# Changing a Minibinder, Side Chain by Side Chain

Our target was a nonstructural protein from Microviridae sp.

Target sequence: MTTRLVLCLYDKKAESYHDPFCVPALGVAFRNLADEVNRRGDGNVLFSHAGDFDLVQLGTFDPESGYLEADQPRIICSLGDLRVRDDPLPASVVSSESGKG

Starting binder, 86 residues: GVTEEEFERGVDARELYRYLRIQIRMFRAENPNASEADLEALADRLWSDYAEPFFEGFPPEERAEFKEIFRRRFLAVVRELEAEEQ

Predicted structure:
């Protein structure tokens, strides 16, 4: 049984936490938030104001027992750190030899 | 044996690259004197936090091979960041 992570966004300008949400792994949260931060759109505050938000871990949730354990809030990253340009991946991360055509 | 193509079906290369850069930079800022052992421990924790759940359906031997691919990606980013600091 996999314990869930309880996460939320902290809005540094409003000085308040958004509603928490659960994920099975940080990779899920990172993927979803990175997509939002980099998705151009009117009214998408995470695209236009990513640096105002921190991703924070609040605790854990055990879906088998229903037990929720709260911890002291811990910053995982700034959402501003998730902003990227539309640049190709560096060769050092991706195997680039896929053909000679 | 497992392949990098199989790894990338579970973990997108571009998404992983962004995650690793963020986590390694933040860790080094918080731990400016981090040793190689500290970085290896970080790699293990990042594997468990980010990637491992995507491979839970595989036999233990294959999960270990996927972890090795992850570790190689982690080290490549460490080396990239060190080169940028020159």
């Amino acid at each position: 049984m996999t314990t869930r992570l309880v996460l939320c966004l902290y809005d540094k300008k409003a000085e308040s936490y958004h509603d928490p949400f659960c994920v099975p792994a940080l990779g899920v949260a990172f993927r979803n938030l990175a997509d939002e931060v980099n998705r151009r759109g009117d009214g998408n505050v995470l695209f236009s104001h990513a640096g105002d938000f921190d991703l924070v871990q609040l605790g854990t949730f055990d879906p088998e027992s229903g037990y929720l354990e709260a911890d002291q809030p811990r910053i995982i990253c700034s959402l501003g750190d998730l902003r990227v340009r539309d640049d190709p991946l560096p060769a050092s991360v991706v195997s680039s030899e896929s053909g000679k055509g | 044996g497992v392949t990098e193509e199989e790894f990338e079906r579970g973990v997108d290369a571009r998404e992983l690259y962004r995650y690793l850069r963020i986590q390694i930079r933040m860790f080094r800022a918080e731990n400016p004197n981090a040793s190689e052992a500290d970085l290896e421990a970080l790699a293990d924790r990042l594997w468990s936090d980010y990637a491992e759940p995507f491979f839970e359906g595989f036999p233990p031997e294959e999960r270990a091979e996927f972890k090795e691919i992850f570790r190689r990606r982690f080290l490549a980013v460490v080396r990239e960041l060190e080169a940028e600091e020159q």

Nothing was measured in a laboratory: every structure and outcome here was a computed prediction.

## 1. G10N + E80L

The first variant, G10N + E80L, came out ahead of the start in the prediction. In the binder's fourth helix, Glu80 had only grazed target Pro90, whereas leucine settled against it, a natural partner for a nonpolar ring. In the first helix, neither glycine nor asparagine at position 10 held a steady contact, but nearby Glu4 and Glu8 gained contacts with target Ser95. Either change could have been responsible, and both entered the running best.

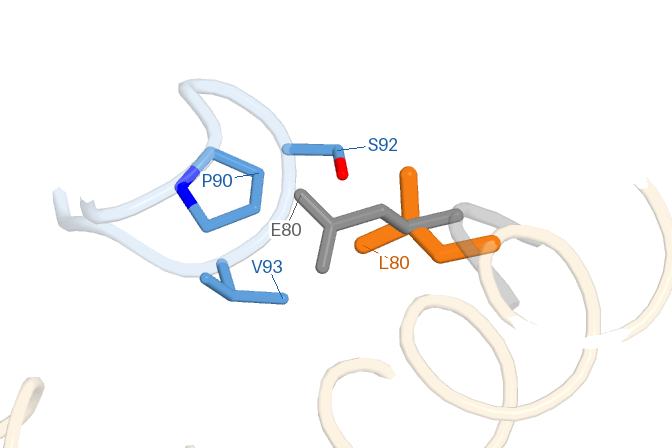
E80L is shown with the old side chain in gray, the new one in orange, and target Pro90, Ser92 and Val93 in blue. Throughout, dashed lines are the polar contacts of just the one model drawn; only those that persist from model to model count as bonds in the text.

## 2. E4T

E4T left predicted affinity about where it was. Glu4, in the binder's first helix, had rested on target Ser95 and hydrogen-bonded to the backbone of Ser96. Threonine lay against target Glu97 instead, and contacts with target Leu82 and Ser92 lapsed elsewhere. Apparently the two arrangements served similarly well, and Glu4 stayed.

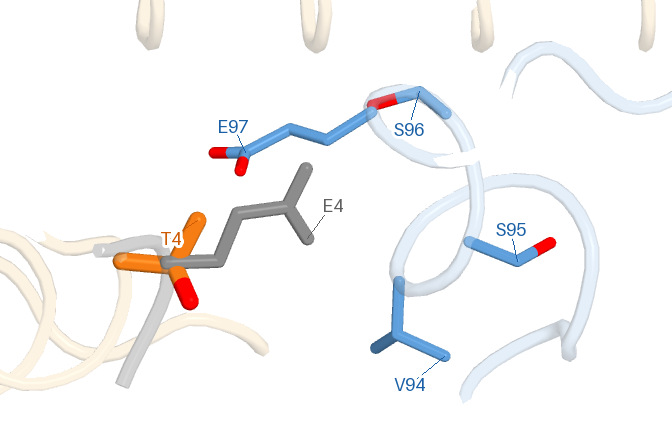
E4T is shown beside target Val94, Ser95, Ser96 and Glu97.

## 3. Y50Q

Y50Q was strongly disfavored by the calculation. Consider what Tyr50 had been doing: from the binder's third helix, it lay across target Leu26, Gly27 and Phe30. With glutamine, the binder could no longer be placed reliably. A flexible, polar amide was probably a poor substitute for a broad ring on that hydrophobic patch, and tyrosine was kept.

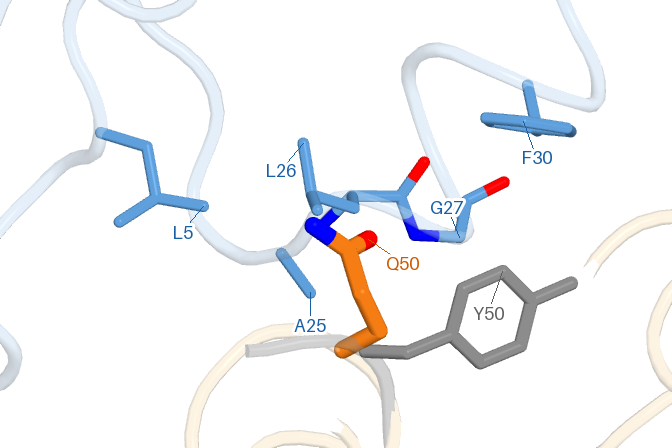
Y50Q is laid onto the earlier design's pose, near target Leu26, Gly27 and Phe30.

## 4. D49G

One position earlier in that helix, D49G decreased predicted affinity. Binder Asp49 had nestled against target Leu26, shared a backbone hydrogen bond with it, and formed a salt bridge with target Arg74. The glycine variant's placement was uncertain, so we can only infer a cause: glycine offered neither bulk nor charge, and may have loosened the helix. The running best stood.

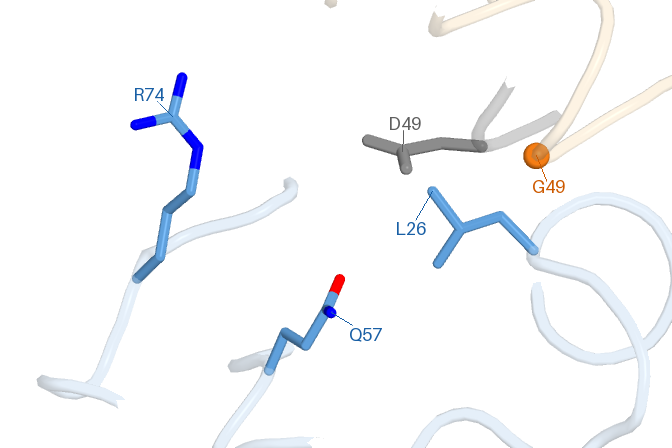
D49G appears with target Leu26, Gln57 and Arg74.

## 5. R18I + P53G

With R18I + P53G, predicted affinity increased greatly. In the binder's second helix, Arg18 had touched target Leu82 while sitting near another positive charge, target Arg85. Isoleucine removed that likely repulsion and leaned on target Asp81. In the third helix, Pro53 had pressed on target Ala25, while glycine only skimmed Pro24 and Ala25.

Now notice the neighbors. Binder Tyr50 gained a backbone hydrogen bond with target Gly27, binder Tyr19 reached target Ile76, and binder Glu15 traded its salt bridge with target Arg31 for contact with Phe30. Removing proline may have let the backbone settle, though the credit could not be divided. Both changes were carried forward.

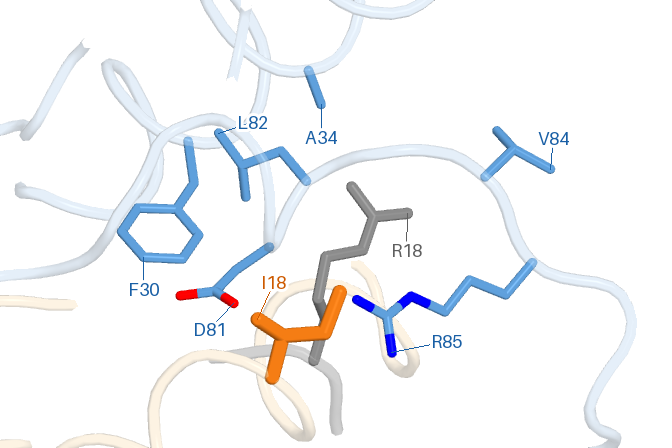
R18I is shown among target Asp81, Leu82, Val84 and Arg85.

## 6. I18L

I18L came out behind in the prediction. Leucine contacted target Leu82, as arginine once had, instead of Asp81. Binder Glu15 also reverted, leaving target Phe30 and regaining its salt bridge with Arg31. Since leucine and isoleucine differ mainly in where they branch, shape seemed to matter here beyond simply being nonpolar. Ile18 remained.

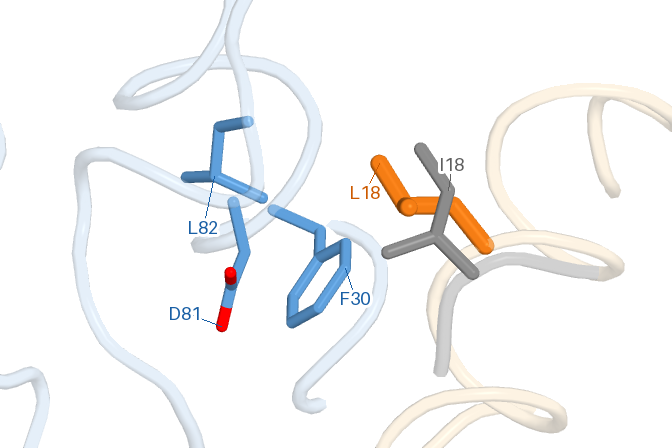
I18L appears beside target Phe30, Asp81 and Leu82.

## 7. E15K + G53P

The variant E15K + G53P was predicted to bind much worse. Glu15, in the binder's second helix, had lain against target Phe30 and Arg31. Lysine instead paired with target Asp35 and touched Val84, while the restored proline only brushed target Arg31. The whole binder shifted: its Arg14 gained target Val84 and Arg85, but its Tyr19 lost Leu26 and Ile76, and its Ile22 lost Asp81. The new salt bridge apparently could not make up for the disrupted packing, and neither change was kept.

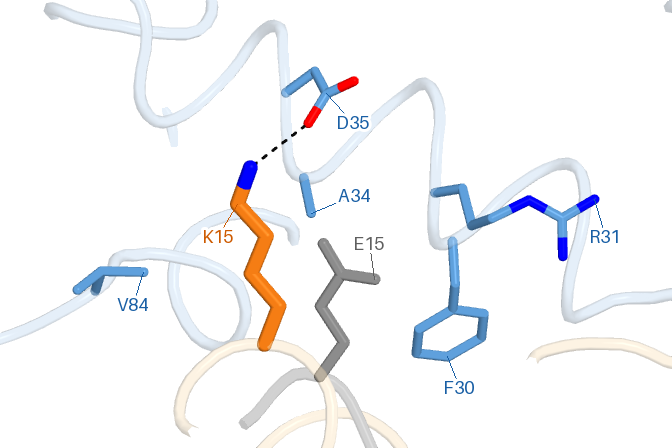
E15K is shown with target Phe30, Arg31, Asp35 and Val84.

## 8. Y17I + D49S

Y17I + D49S was computed to be highly unfavorable. Tyr17, in the binder's second helix, had spanned Leu89, Pro90 and Val93 in a target loop, and the smaller isoleucine missed Pro90. Serine at binder position 49 preserved both the packing and the backbone hydrogen bond with target Leu26. Farther away, binder Glu4 and Glu8 let go of target Ser95. A looser hold on the loop was a plausible cause, although serine may have contributed. Both changes were dropped.

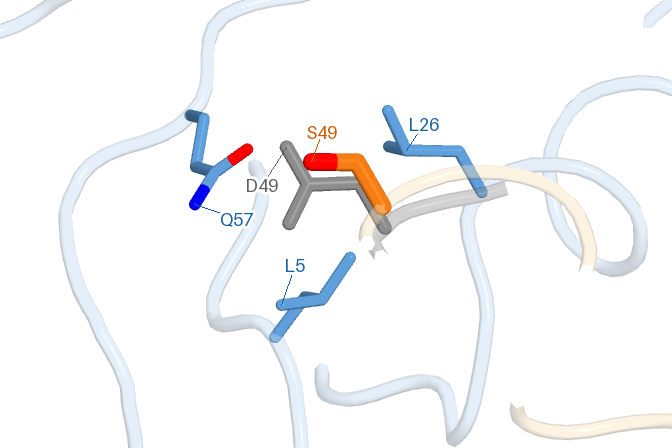
D49S appears near target Leu5, Leu26 and Gln57.

## 9. E15L

The calculation favored E15L. At binder position 15, leucine kept glutamate's contacts with target Phe30 and Arg31 and added Ala34, on the same target helix. You might have expected an acid to be the best neighbor for arginine, but the running best had already lost that salt bridge. A ring, a methyl group and arginine's hydrocarbon stem probably made this a better home for a nonpolar side chain. Leu15 joined the running best.

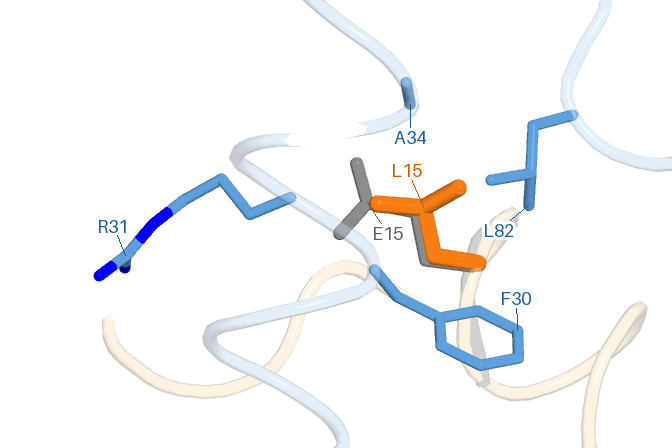
E15L is shown among target Phe30, Arg31, Ala34 and Leu82.

## 10. F54D

Predicted affinity decreased sharply with F54D. From the binder's third helix, Phe54 had covered target Ala25, Gly27 and Val28. Aspartate abandoned that surface for a salt bridge with target Arg31. Although binder Met26 picked up target Ile76, binder Tyr19 lost it, and binder Leu15 came away from target Phe30. A charge pair again seemed poor compensation for hydrophobic packing, and Phe54 stayed.

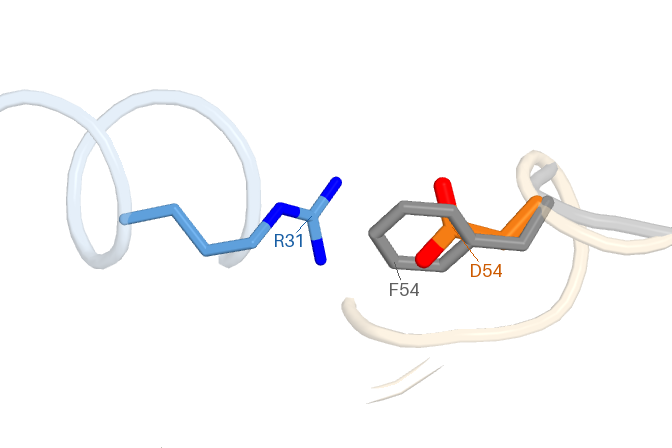
F54D is shown near target Arg31, with the old binder laid onto the new pose.

## 11. M26L

M26L came out about level in the prediction. The binder's Met26, in its second helix, had made only glancing contact with target Ile75, and leucine found no lasting partner. There was probably little to gain or lose at this edge of the interface, and the running best kept methionine.

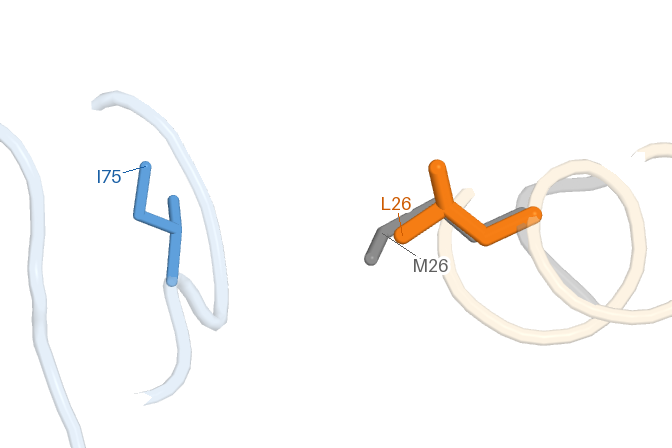
M26L appears beside target Ile75.

## 12. E8R + Y50L

E8R + Y50L fell far behind in the prediction. Binder Glu8 had touched target Ser95 and hydrogen-bonded to its backbone, while binder Tyr50 had covered target Leu26, Gly27 and Phe30, with a backbone hydrogen bond to Gly27. The variant had no dependable binding arrangement. Taken with Y50Q, this suggested a need for the aromatic ring, though the charge reversal at position 8 could also have hurt. Neither change went forward.

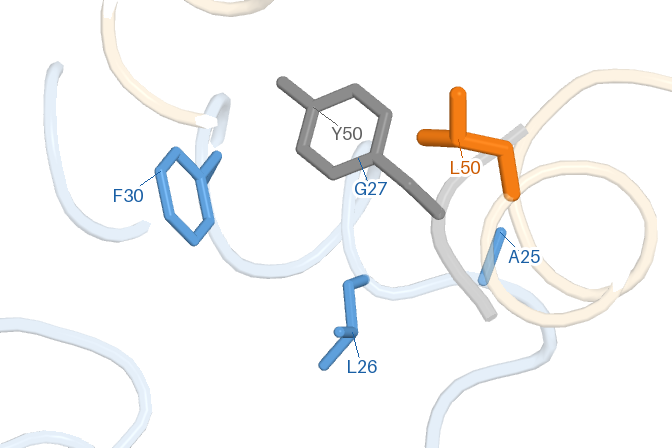
Y50L is laid onto the earlier design's pose, beside target Ala25, Leu26, Gly27 and Phe30.

## 13. Y50K + G53S

The calculation heavily disfavored Y50K + G53S. Lysine put a flexible, charged chain where the binder's tyrosine had met the hydrophobic patch, and serine added a side chain where glycine had skimmed target Pro24 and Ala25. Once more, the binder's position was left uncertain. Serine's share was unknown, but losing Tyr50 fitted the earlier pattern, and the running best was unchanged.

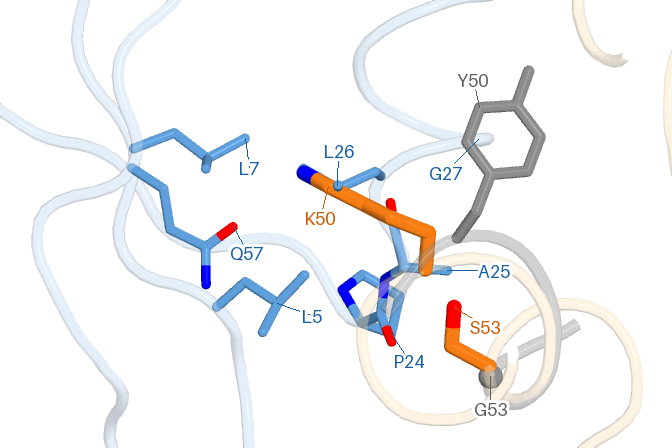
Y50K + G53S is laid onto the earlier design's pose, near target Pro24, Ala25, Leu26 and Gly27.

## 14. R14L + F54T

R14L + F54T was predicted to bind worse. Arg14, in the binder's second helix, had held target Asp87 through a salt bridge and a hydrogen bond to its backbone. Leucine could make neither, and kept only the contact with target Leu89. At binder position 54, the small threonine scarcely reached target Ala25 and Val28. Contacts with target Ser92 and Ser95 also disappeared, although binder Val77 gained target Val93. Each change gave something up, so either could have been the cause, and both were discarded.

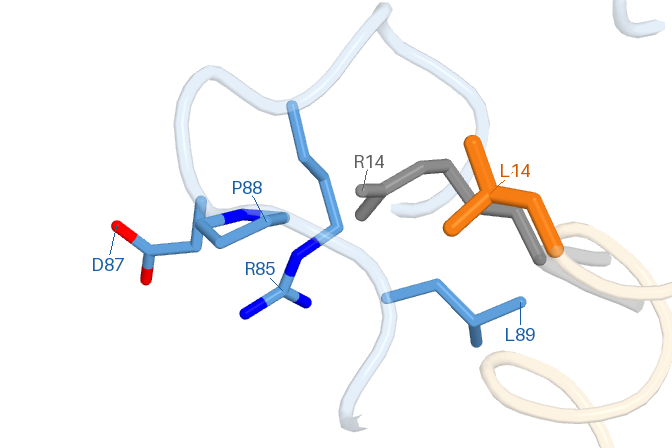
R14L is shown along target Arg85, Asp87, Pro88 and Leu89.

## 15. Q23M + D49W

Q23M + D49W brought a large decrease in predicted affinity. Gln23, in the binder's second helix, had hydrogen-bonded to the backbone of target Ile76, whereas methionine merely brushed Arg74 and Ile76. Tryptophan at binder position 49 kept the backbone bond to target Leu26 but, for all its size, lost the packing there, along with the salt bridge to Arg74. Removing these polar links together was a likely explanation, and the running best kept both original residues.

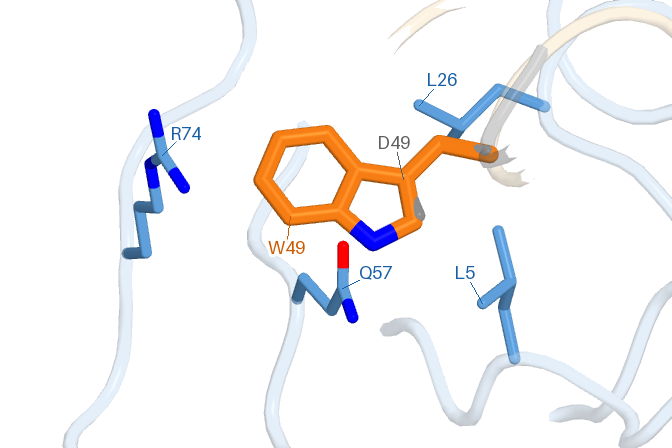
D49W appears with target Leu5, Leu26, Gln57 and Arg74.

## 16. E5R

E5R was computed to be roughly neutral. In the binder's first helix, Glu5 had rested on target Ser95, close to the similarly charged Glu97. Reversing the charge might sound helpful, yet arginine made only faint contact with target Ser95, Glu97 and Gly99. Perhaps this loop was too mobile for the charge to count for much. Glu5 was retained.

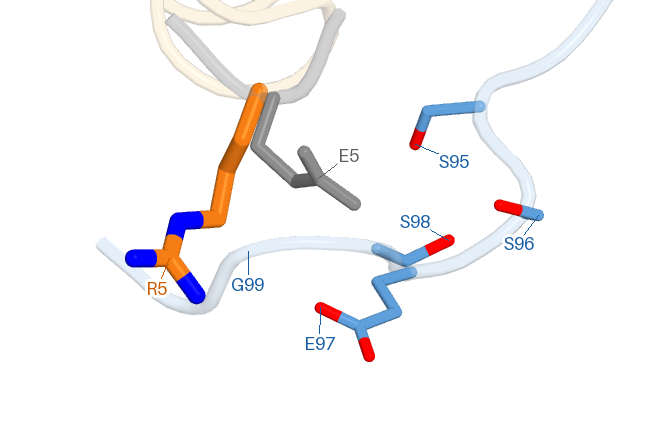
E5R is shown beside the target stretch from Ser95 to Gly99.

## 17. A51V

A51V was disfavored by the calculation. Ala51, in the binder's third helix, had only just reached target Ala25. Valine made no steady contact, and binder Glu8 lost its packing against target Ser95. These small differences did not really explain the result, though valine's branching may have suited the helix less well. Alanine stayed.

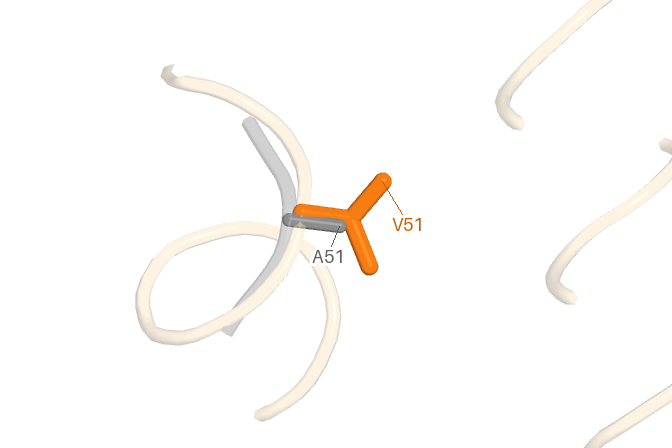
A51V is shown with no target residue close enough to be drawn.

## 18. F54L

With F54L, predicted affinity was essentially unchanged. Leucine at binder position 54 still met target Ala25, though it gave up phenylalanine's contacts with Gly27 and Val28. Set beside the aspartate and threonine variants, this suggested that a sizable hydrophobic side chain mattered more here than a ring. The running best kept Phe54.

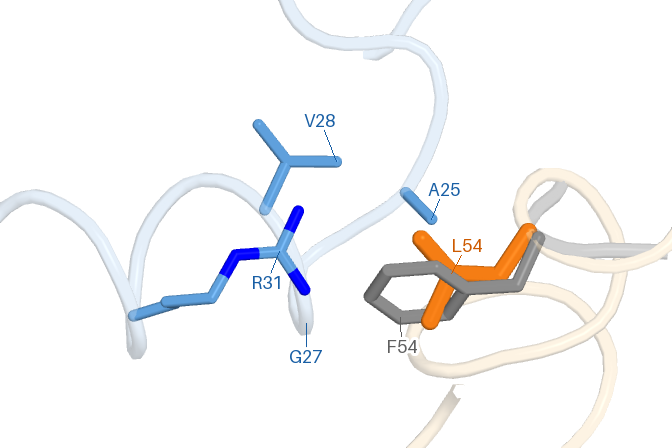
F54L appears near target Ala25, Gly27, Val28 and Arg31.

## The overall best, and what this target wanted

The overall best was the ninth variant, carrying G10N + E15L + R18I + P53G + E80L. It came out far ahead of the start in the prediction, with a confidently modelled interface.

Final sequence: GVTEEEFERNVDARLLYIYLRIQIRMFRAENPNASEADLEALADRLWSDYAEGFFEGFPPEERAEFKEIFRRRFLAVVRLLEAEEQ

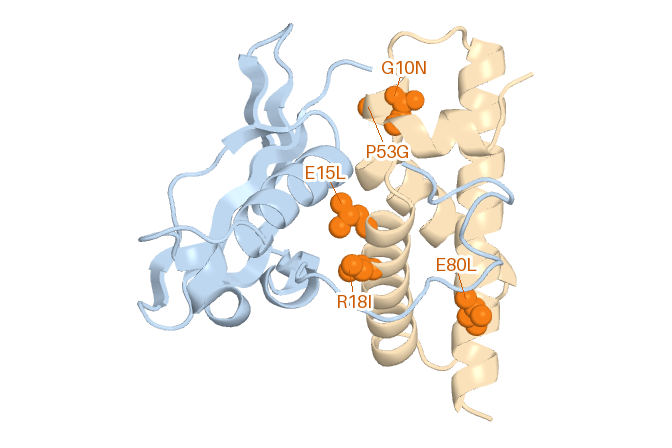
The final complex is shown with the target in pale blue, the binder in pale orange, and the side chains that differ from the start as orange spheres.

So what should we take away? Above all, the predictions favored hydrophobic cover for the target surface from Ala25 to Ala34. On the binder, that meant tyrosine at 50, phenylalanine or leucine at 54, and leucine at 15, with Tyr19 bridging target Leu26, Phe30 and Ile76. They preferred isoleucine to leucine at binder position 18, and small residues in the third helix: alanine at 51 and, at least alongside Ile18, glycine at 53.

Around that core, the favored design kept polar links from binder Asp49 to target Arg74, from binder Gln23 to the backbone of target Ile76, and from binder Arg14 to target Asp87. Its Tyr17 and Leu80 gave the target loop around Pro90 bulky partners. Most of these were changed only in pairs, so their separate worth was less certain.

Finally, the predictions tolerated the changes tried at binder positions 4, 5 and 26, but argued against replacing Tyr50 or Asp49, and against giving up hydrophobic packing at 15 or 54 in exchange for a salt bridge.